Substitutions in a minibinder against a bacterial short-chain dehydrogenase

The target was a bacterial short-chain dehydrogenase: MKRLQLHNQWVLLTGASAGLGQEMARQLAFEHKANLIIVARRAEKLELLKAMLEKEAGVQVRVIAADLSIPADVERVLDQSLAGGQLYGAILNAGLTFFGRHTDLPWDHFNAMLQTNVVSVLRMTSRLVQHFESSGKEGGVMVVSSMAALYPVPYQAAYSATKAFLLSFANALSHELQNKQFSITAYTPAGIATEMTEGEAFHGLKSWLMPVQQAAKEGLQAFITRKHSYIPGVLNRLGSKFMHLLPKRFVAGQMGKIYYKALLQSEAAAKKP

The starting binder had 65 residues: MKEIKVFVNAFLLMAFGGPETTQAYLDSEDEDDDESVRETRRLLREHGGNPRDAFRAAIRLLRRQ

The two are predicted to dock like this:
């Protein structure tokens, strides 16, 4: 299957206002000269990103402010993105997360997580597949899951379940495709280093988390090369292969032990006056 | 069995842990900790608290078995 040809093509990108999504928007514009439809809840951040990318990279950018936990917003994003027949690809990256005891997860946040992480992505992928299968046009979709999808993760039980849903769905659906010029990629990043100054600085400890620039680069290369599924980072891929040989119950137990101390510290910090 | 747990612990810290999680793991010495927790912490300290280097070391330990 031939690589995606992103130059002058329109790519839909959700979750574009921060983190991995923002960096993917930057690389799509600067390195690949793709035109972008960028989606996030707050229009102001998207308009600033649009202005910068149009000025500095010389590409076209459309902004759609939308809350993907709302079904009508999901349909509006799809209607506007598919209008005119020029959409070439999509990167479905929007998501909500939660770390903590499941019993501390507020219902409204959990429901928004289900709608954003699962329902919106299912609906968008389904409509995009219908479009590309019926038209026979060249393109691709990347679904951003997480390495948390690979294991039951204590203190991220809901989040890991939503990402496991996406991974299974994307992998199965990719084998149903009859259009040989259309691909679905499941991207499963590990922890990504934030460049924000919020929270604690751990003096003397060096961050080993994957830089957001590398995570975006490896994700976009997996998308362009039409990888079926991709875990960024060589050690992450090697370690995941060995971990796959172990019972999930065992891995979950070890993960719980690791996270429990961090949970207690997080709970203690939250109680500070 | 210990070596497998140490491999798993080091991998999880490398792939899922951040500075906060790793520091909590280093600071969490408890006499109830099992052997694998103690060995993982030892490997971390030997490598400056870097879970990537500890994971490489855990791979070498596992290969010697």
């Amino acid at each position: 299957m031939k690589r995606l040809q992103l130059h002058n093509q329109w790519v839909l990108l959700t979750g574009a206002s921060a983190g991995l999504g923002q960096e993917m928007a930057r690389q799509l514009a600067f390195e690949h000269k793709a035109n972008l439809i960028i989606v996030a809840r707050r229009a102001e951040k998207l308009e600033l990103l649009k202005a910068m990318l149009e000025k500095e990279a010389g590409v076209q950018v459309r902004v759609i402010a939308a809350d993907l936990s709302i079904p009508a917003d999901v349909e509006r994003v799809l209607d506007q993105s598919l209008a005119g027949g020029q959409l070439y690809g999509a990167i479905l990256n929007a998501g909500l997360t939660f770390f903590g005891r499941h019993t501390d997860l507020p219902w409204d946040h959990f429901n928004a997580m289900l709608q954003t992480n699962v329902v919106s992505v299912l609906r968008m992928t389904s409509r995009l597949v219908q479009h590309f299968e019926s038209s026979g046009k060249e393109g691709g979709v990347m679904v951003v899951s997480s390495m948390a999808a690979l294991y039951p993760v204590p203190y991220q039980a809901a989040y890991s379940a939503t990402k496991a849903f996406l991974l299974s769905f994307a992998n199965a659906l990719s084998h149903e495709l009859q259009n040989k010029q259309f691909s679905i990629t499941a991207y499963t990043p590990a922890g990504i280093a934030t460049e924000m100054t919020e929270g604690e600085a751990f003096h003397g400890l060096k961050s080993w988390l994957m830089p957001v620039q590398q995570a975006a680069k490896e994700g976009l290369q997996a998308f362009i090369t039409r990888k079926h599924s991709y875990i960024p980072g060589v050690l992450n891929r090697l370690g995941s292969k060995f971990m796959h040989l172990l019972p999930k119950r065992f891995v979950a137990g070890q993960m719980g032990k690791i996270y429990y101390k961090a949970l207690l510290q997080s709970e203690a910090a939250a109680k500070k006056p | 069995m210990k070596e497998i747990k140490v491999f798993v612990n080091a991998f999880l810290l490398m792939a899922f842990g951040g500075p906060e999680t790793t520091q909590a793991y280093l600071d969490s010495e408890d006499e109830d900790d099992d052997e694998s927790v103690r060995e993982t912490r030892r490997l971390l300290r030997e490598h400056g608290g870097n879970p990537r280097d500890a994971f490489r070391a855990a791979i070498r330990l596992l290969r010697r078995q």

The site on the target was largely helical and nonpolar. Binder helix 1 lay against Met147, Met243, Met255 and Ile258, helix 2 and the following loop reached Lys261, and helix 4 met Trp208 and Leu235. Throughout, residues numbered up to 65 are the binder's and higher numbers are the target's.

All structures and effects came from computing and comparing complexes, not from measurement. Each candidate was made from the best design so far, the template, and replaced it only by improving on it.

M14G/F16M/S36T changed Met14, which lay against Leu235 and Asn236, Phe16, which sat among Met147, Ala148, Tyr151 and Met255, and Ser36, which grazed Gln254. The complex was predicted to form less readily. Met16 kept the ring's neighbors, but Gly14 gave up both of methionine's, so lost nonpolar packing was a plausible cause.

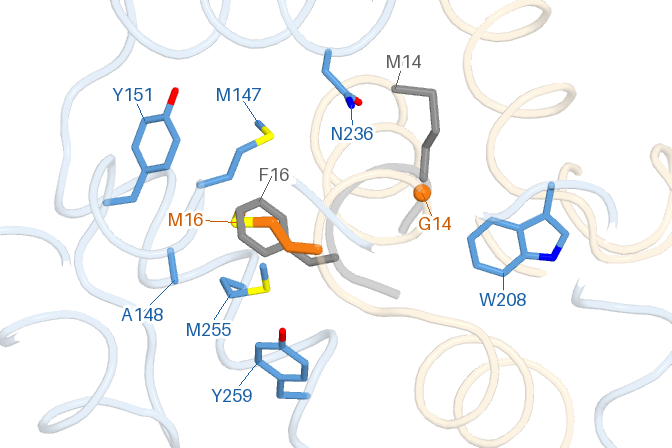
F16M and M14G near Met147, Tyr151 and Asn236, with old side chains gray, new ones orange and target residues blue. Here and below, any dashes link polar atoms that lie close in one sampled model; the description keeps to bonds found in a majority of the models.

V8L/E20V/P51I altered Val8, beside Met243, Phe250 and Gln254, Glu20, on Phe202, and Pro51, on Trp208. Modeling suggested a large loss of affinity. All three positions kept their partners and Leu8 added Leu246 and Val251, so the contacts did not explain the loss.

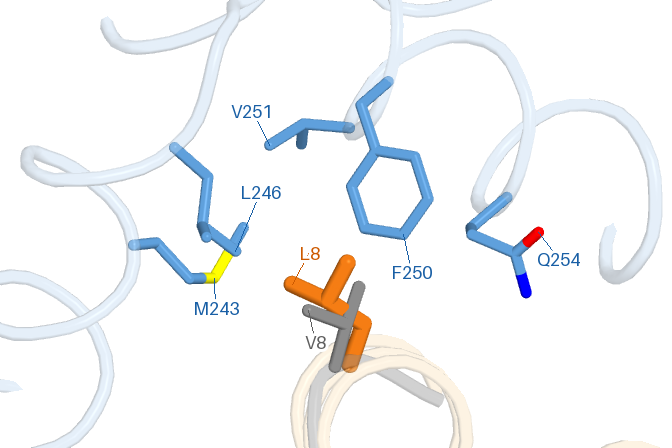
V8L among Met243, Leu246, Phe250, Val251 and Gln254.

E20A shortened the glutamate resting on Phe202. The binder was predicted to bind about as strongly as before. Ala20 made no lasting contact, suggesting that the glutamate contributed little.

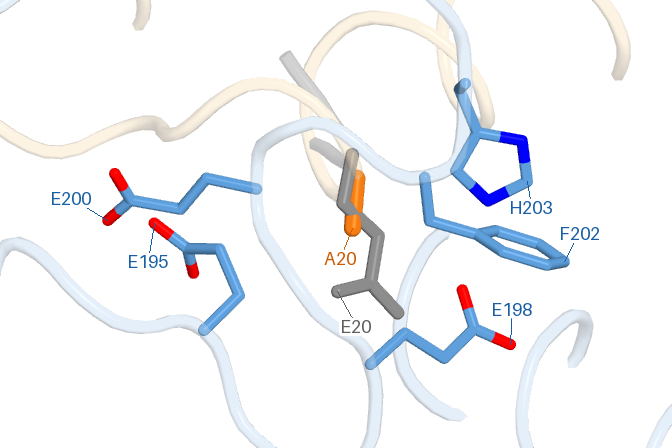
E20A near Glu198 and Phe202.

K5Y/A24Y/P51L replaced Lys5, on Phe250, Ala24, against Lys261, Ala262 and Gln265, and Pro51, on Trp208. The interface was likely worse than the template's. The new side chains kept those partners, but Thr22 and Arg52 lost contacts with Trp208, perhaps reflecting a poorer fit at that target loop.

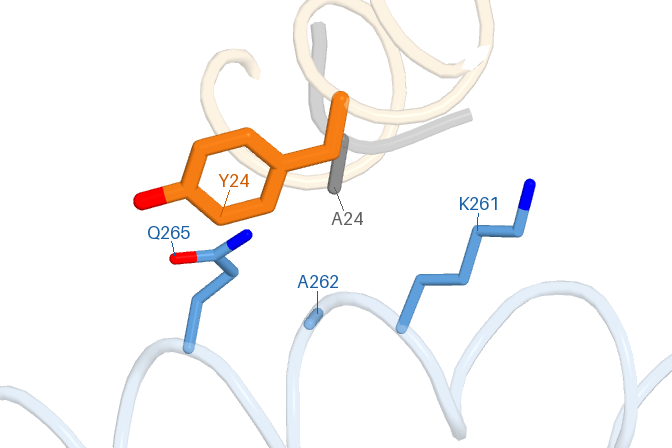
A24Y beside Lys261, Ala262 and Gln265.

L61R placed a charge where leucine had made no regular target contact. The modeled complex formed about as readily. Arg61 also stayed clear of the target, which probably explained the tolerance.

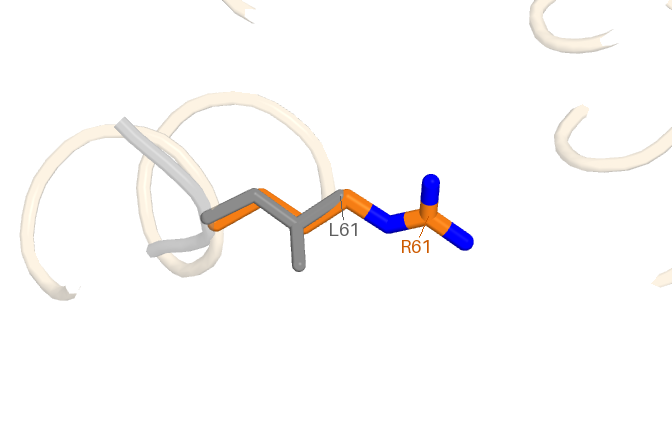
L61R, with no target residue close enough to draw.

M14S/F16M/P51I changed Met14, on Leu235 and Asn236, Phe16, in the pocket around Met147, and Pro51, on Trp208. In the model, the binder lost much affinity. Ser14 touched Trp208 instead of its former partners, Met16 lost Ala148, and Arg52 released Trp208 and Leu235. Helices 1 and 4 may have loosened together.

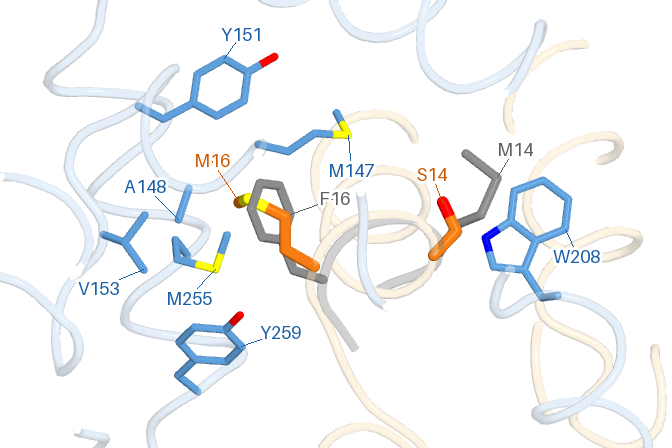
F16M and M14S near Met147, Ala148, Tyr151 and Trp208.

T21F/Q23I/R52W replaced Thr21, against Tyr259 and Ala262, Gln23, against Phe202 and Leu205, and Arg52, which touched Leu235 and hydrogen-bonded to the Trp208 backbone. This candidate was expected to bind less strongly. Phe21 reached Phe99 and Trp52 kept the hydrogen bond, but Trp52 left Leu235 and Ile23 disengaged, losses that may have outweighed the added aromatic contact.

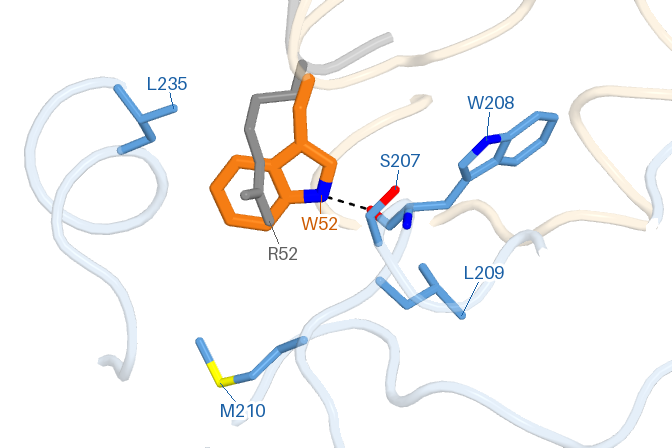
R52W near Trp208 and Leu235.

N9I/M14W/T22M exchanged Asn9, hydrogen-bonded to Gln254, Met14, on Leu235 and Asn236, and Thr22, on Trp208. The predicted interface was far worse than the template's. The binder could not be placed reliably, leaving its new contacts unknown. Isoleucine's inability to form a side-chain hydrogen bond and tryptophan's bulk were possible causes.

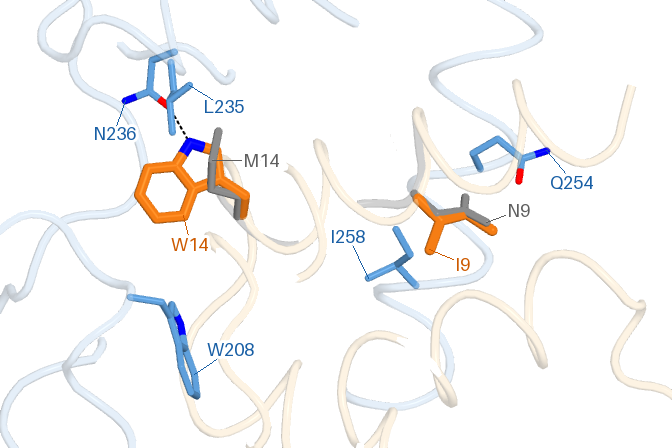
M14W and N9I with Leu235, Asn236 and Gln254.

K5N/F11R/F16V altered Lys5, on Phe250, Phe11, against Met147, Asn236, Gly239 and Met243, and Phe16, which also met Met147. The complex was predicted to form far less readily. No trustworthy arrangement emerged. Putting a charge into one largely nonpolar pocket while underfilling the next probably undermined the central interface.

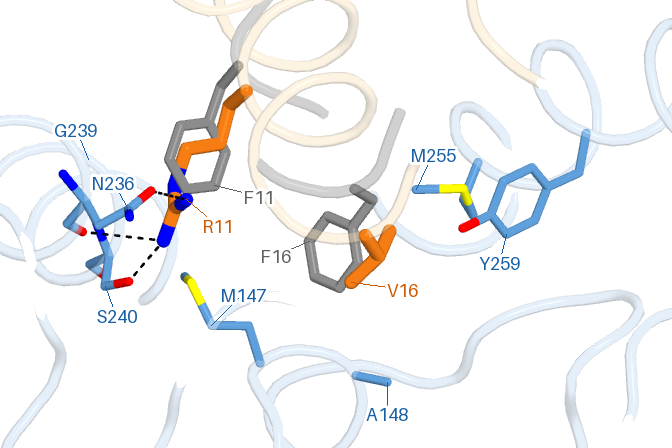
F11R and F16V with Met147, Gly239 and Met255.

P19N replaced a helix 2 proline lying on Phe202. Modeling suggested that the binder roughly retained its affinity. Asn19 hydrogen-bonded to the Lys206 backbone while Arg52 lost its bond to Trp208, so gains and losses may have balanced.

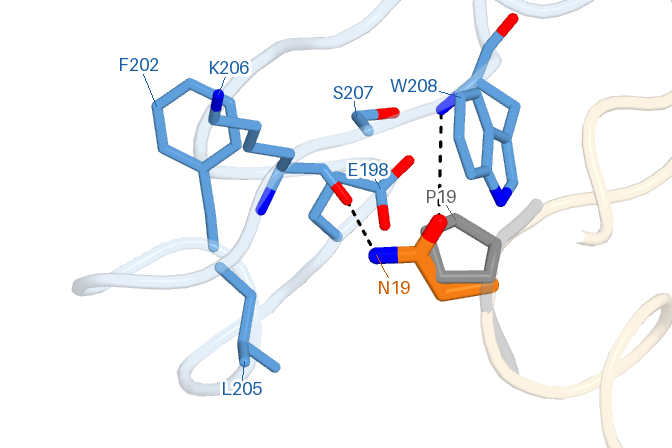
P19N near Phe202, Lys206 and Trp208.

I4L/S28V/D53A changed Ile4, which brushed Leu246, Ser28, which lay on Lys261, and Asp53, which had no steady partner. The binder was predicted to bind more strongly, and this candidate succeeded the starting design as the template. Leu4 met Phe242, Val28 added a backbone hydrogen bond to Lys261, and Tyr25 also settled against that lysine. Ala53 remained free. A closer fit at Phe242 and Lys261 was a reasonable explanation, although no substitution was tested alone.

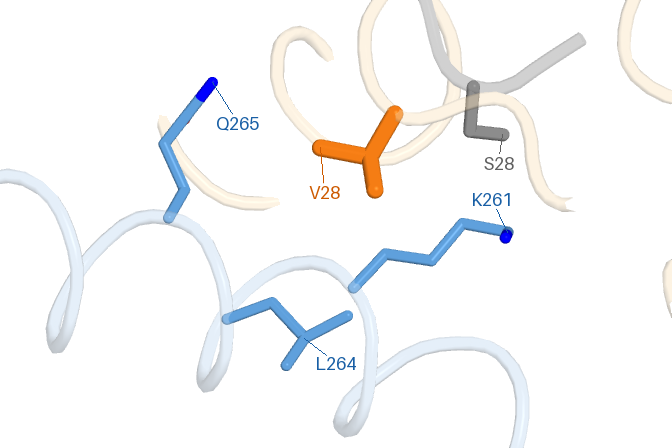
S28V beside Lys261, Leu264 and Gln265.

E20A/V37T/R56I replaced Glu20, on Phe202 and now near Glu198, Val37, which grazed Lys257 and Lys261, and Arg56, now only brushing Leu235. The interface was likely better than the template's, and all three substitutions were carried forward. Ile56 rested against Leu235, a suitably nonpolar partner, and Ala20 removed a pairing of negative charges. Since E20A alone had been neutral in the starting design, the gain may have depended on its companions or on the newer template.

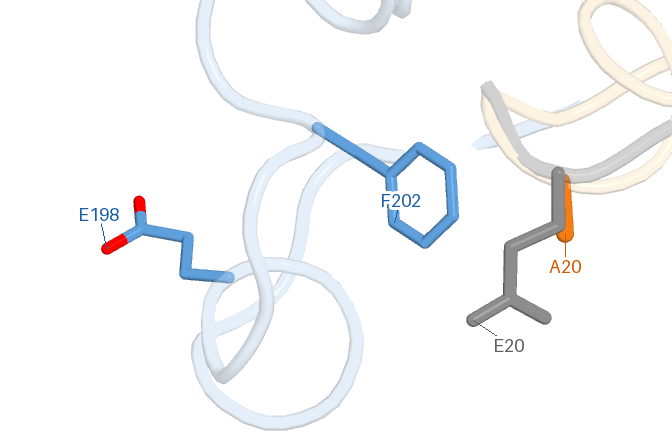
E20A beside Glu198 and Phe202.

D33W/S36V/R41Y changed Asp33, salt-bridged to Lys261, Ser36, at the edge of Gln254, and Arg41, whose positive charge lay near Lys261. The modeled complex formed far less readily. Trp33 leaned on Lys261, the other two had no lasting partners, and Ala24 lost Ala262 and Gln265. Although Asp30 took up a salt bridge to the lysine, the changes may have unseated helix 2.

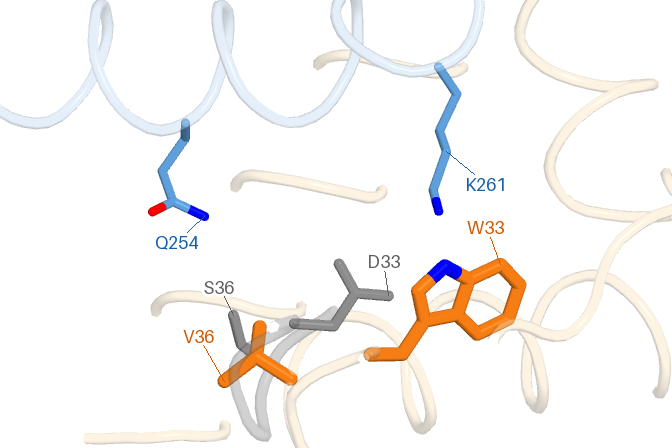
D33W and S36V near Gln254 and Lys261.

Y25I exchanged the ring that covered Ile258 and Lys261 for a branched side chain. Modeling suggested that the binder lost affinity. Ile25 kept both partners, but contacts shifted elsewhere, and Phe16 lost a backbone hydrogen bond to Tyr259. Tyrosine may have positioned helices 1 and 2 better than the smaller isoleucine could.

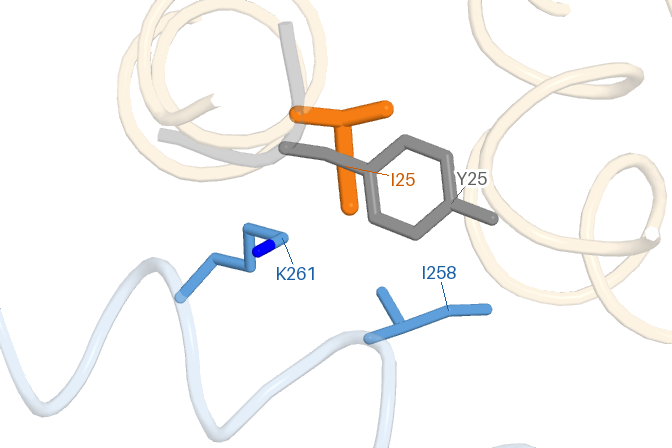
Y25I beside Ile258 and Lys261.

F11A/V28S/A53D trimmed Phe11, set among Met147, Asn236, Gly239 and Met243, and reverted Val28, on Lys261, and Ala53, away from the target. The binder was expected to bind far less strongly. Ala11 reached only Met243, whereas Ser28 still held Lys261. The vacated pocket was the likeliest cause, though the reversions may have contributed.

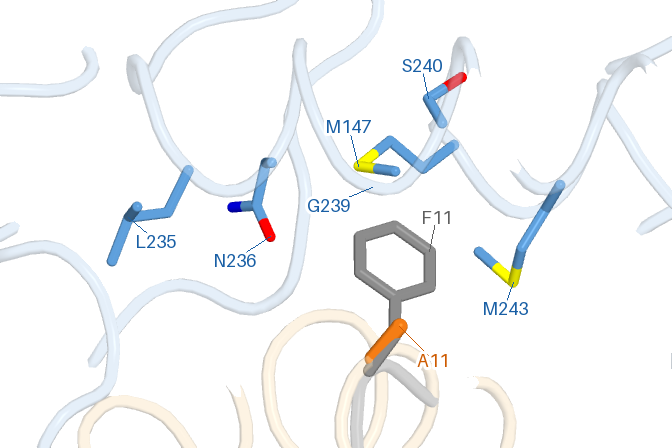
F11A among Met147, Asn236, Gly239 and Met243.

L12F/N50V/F55T altered Leu12, against Val251, Gln254, Met255 and Ile258, Asn50, skimming Ser207 and Trp208, and Phe55, on Leu235. The predicted interface was worse than the template's. Val50 met Trp208, but Phe12 traded Val251 and Gln254 for Tyr259, and Thr55 left Leu235. A poorly fitting ring or reduced cover of Leu235 could have been responsible.

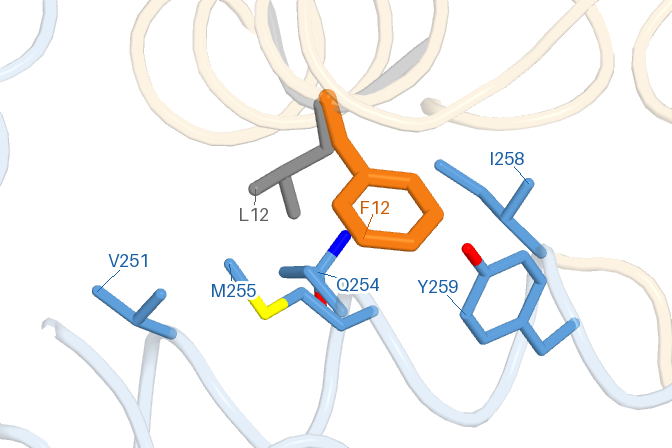
L12F among Val251, Gln254, Met255, Ile258 and Tyr259.

D30T replaced a loop aspartate that only grazed Lys261 in the template. The complex was predicted to form more readily, and this candidate became the template. Thr30 lay against Tyr260 and hydrogen-bonded to Lys261, while Val28 gained Leu264. Threonine probably suited this spot by offering both nonpolar surface for the ring and a hydroxyl near the lysine.

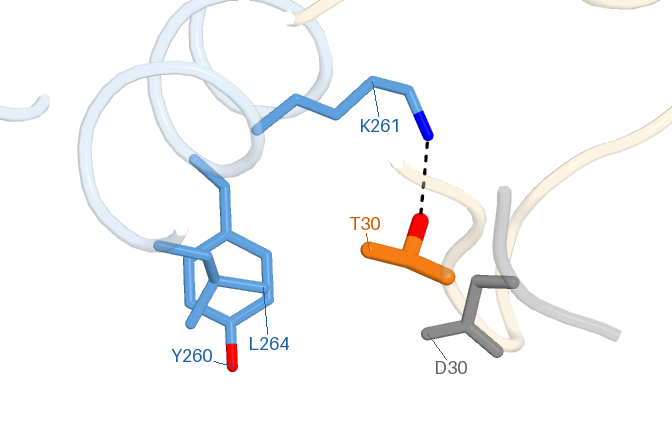
D30T beside Tyr260, Lys261 and Leu264.

M1L/T30D/P51A changed Met1, which had no steady partner, Thr30, on Tyr260 and Lys261, and Pro51, on Trp208. In the model, the binder lost affinity. Asp30 and Ala51 scarcely reached the target, and Val28 lost Leu264. This agreed with the benefit of D30T alone, although the loss of proline may also have mattered.

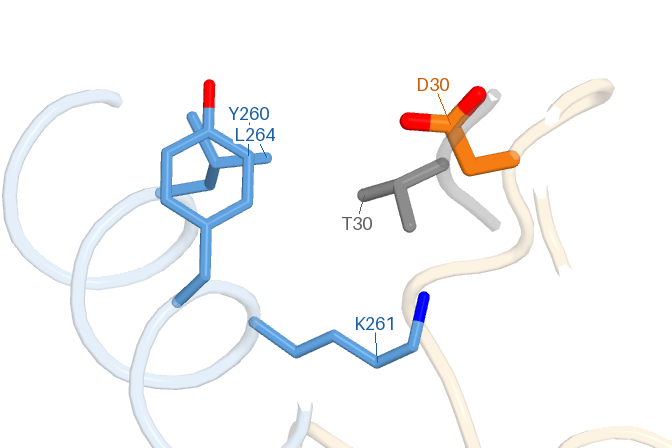
T30D beside Tyr260, Lys261 and Leu264.

The best design carried I4L/E20A/S28V/D30T/V37T/D53A/R56I, and its confidently predicted interface was far better than the starting one. Its sequence was: MKELKVFVNAFLLMAFGGPATTQAYLDVETEDDDESTRETRRLLREHGGNPRAAFIAAIRLLRRQ

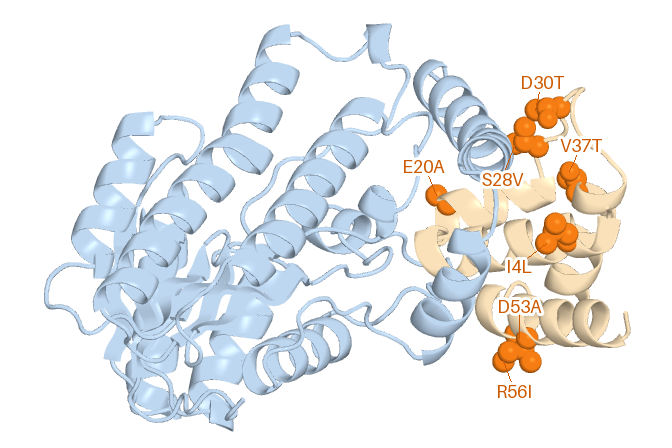
The final complex, with the target pale blue, the binder pale orange and side chains that differ from the start as orange spheres.

The predictions favored a nonpolar face on helix 1, with Phe11 and Phe16 filling the methionine-rich site, Val8, Leu12 and Met14 around them, and Asn9 hydrogen-bonding to Gln254. Around the target's Lys261 they favored mixed chemistry: aromatic Tyr25, compact Val28 and Thr30, and acidic Asp33. On helix 4 they favored Pro51 against Trp208, and nonpolar Phe55 and Ile56 against Leu235. Positions 19, 20 and 61 each tolerated a single substitution.

The changes to avoid, inferred mostly from combined substitutions, were shrinking or charging the central aromatic residues, replacing Met14, Tyr25 or Pro51, and adding bulk where a smaller side chain already fitted.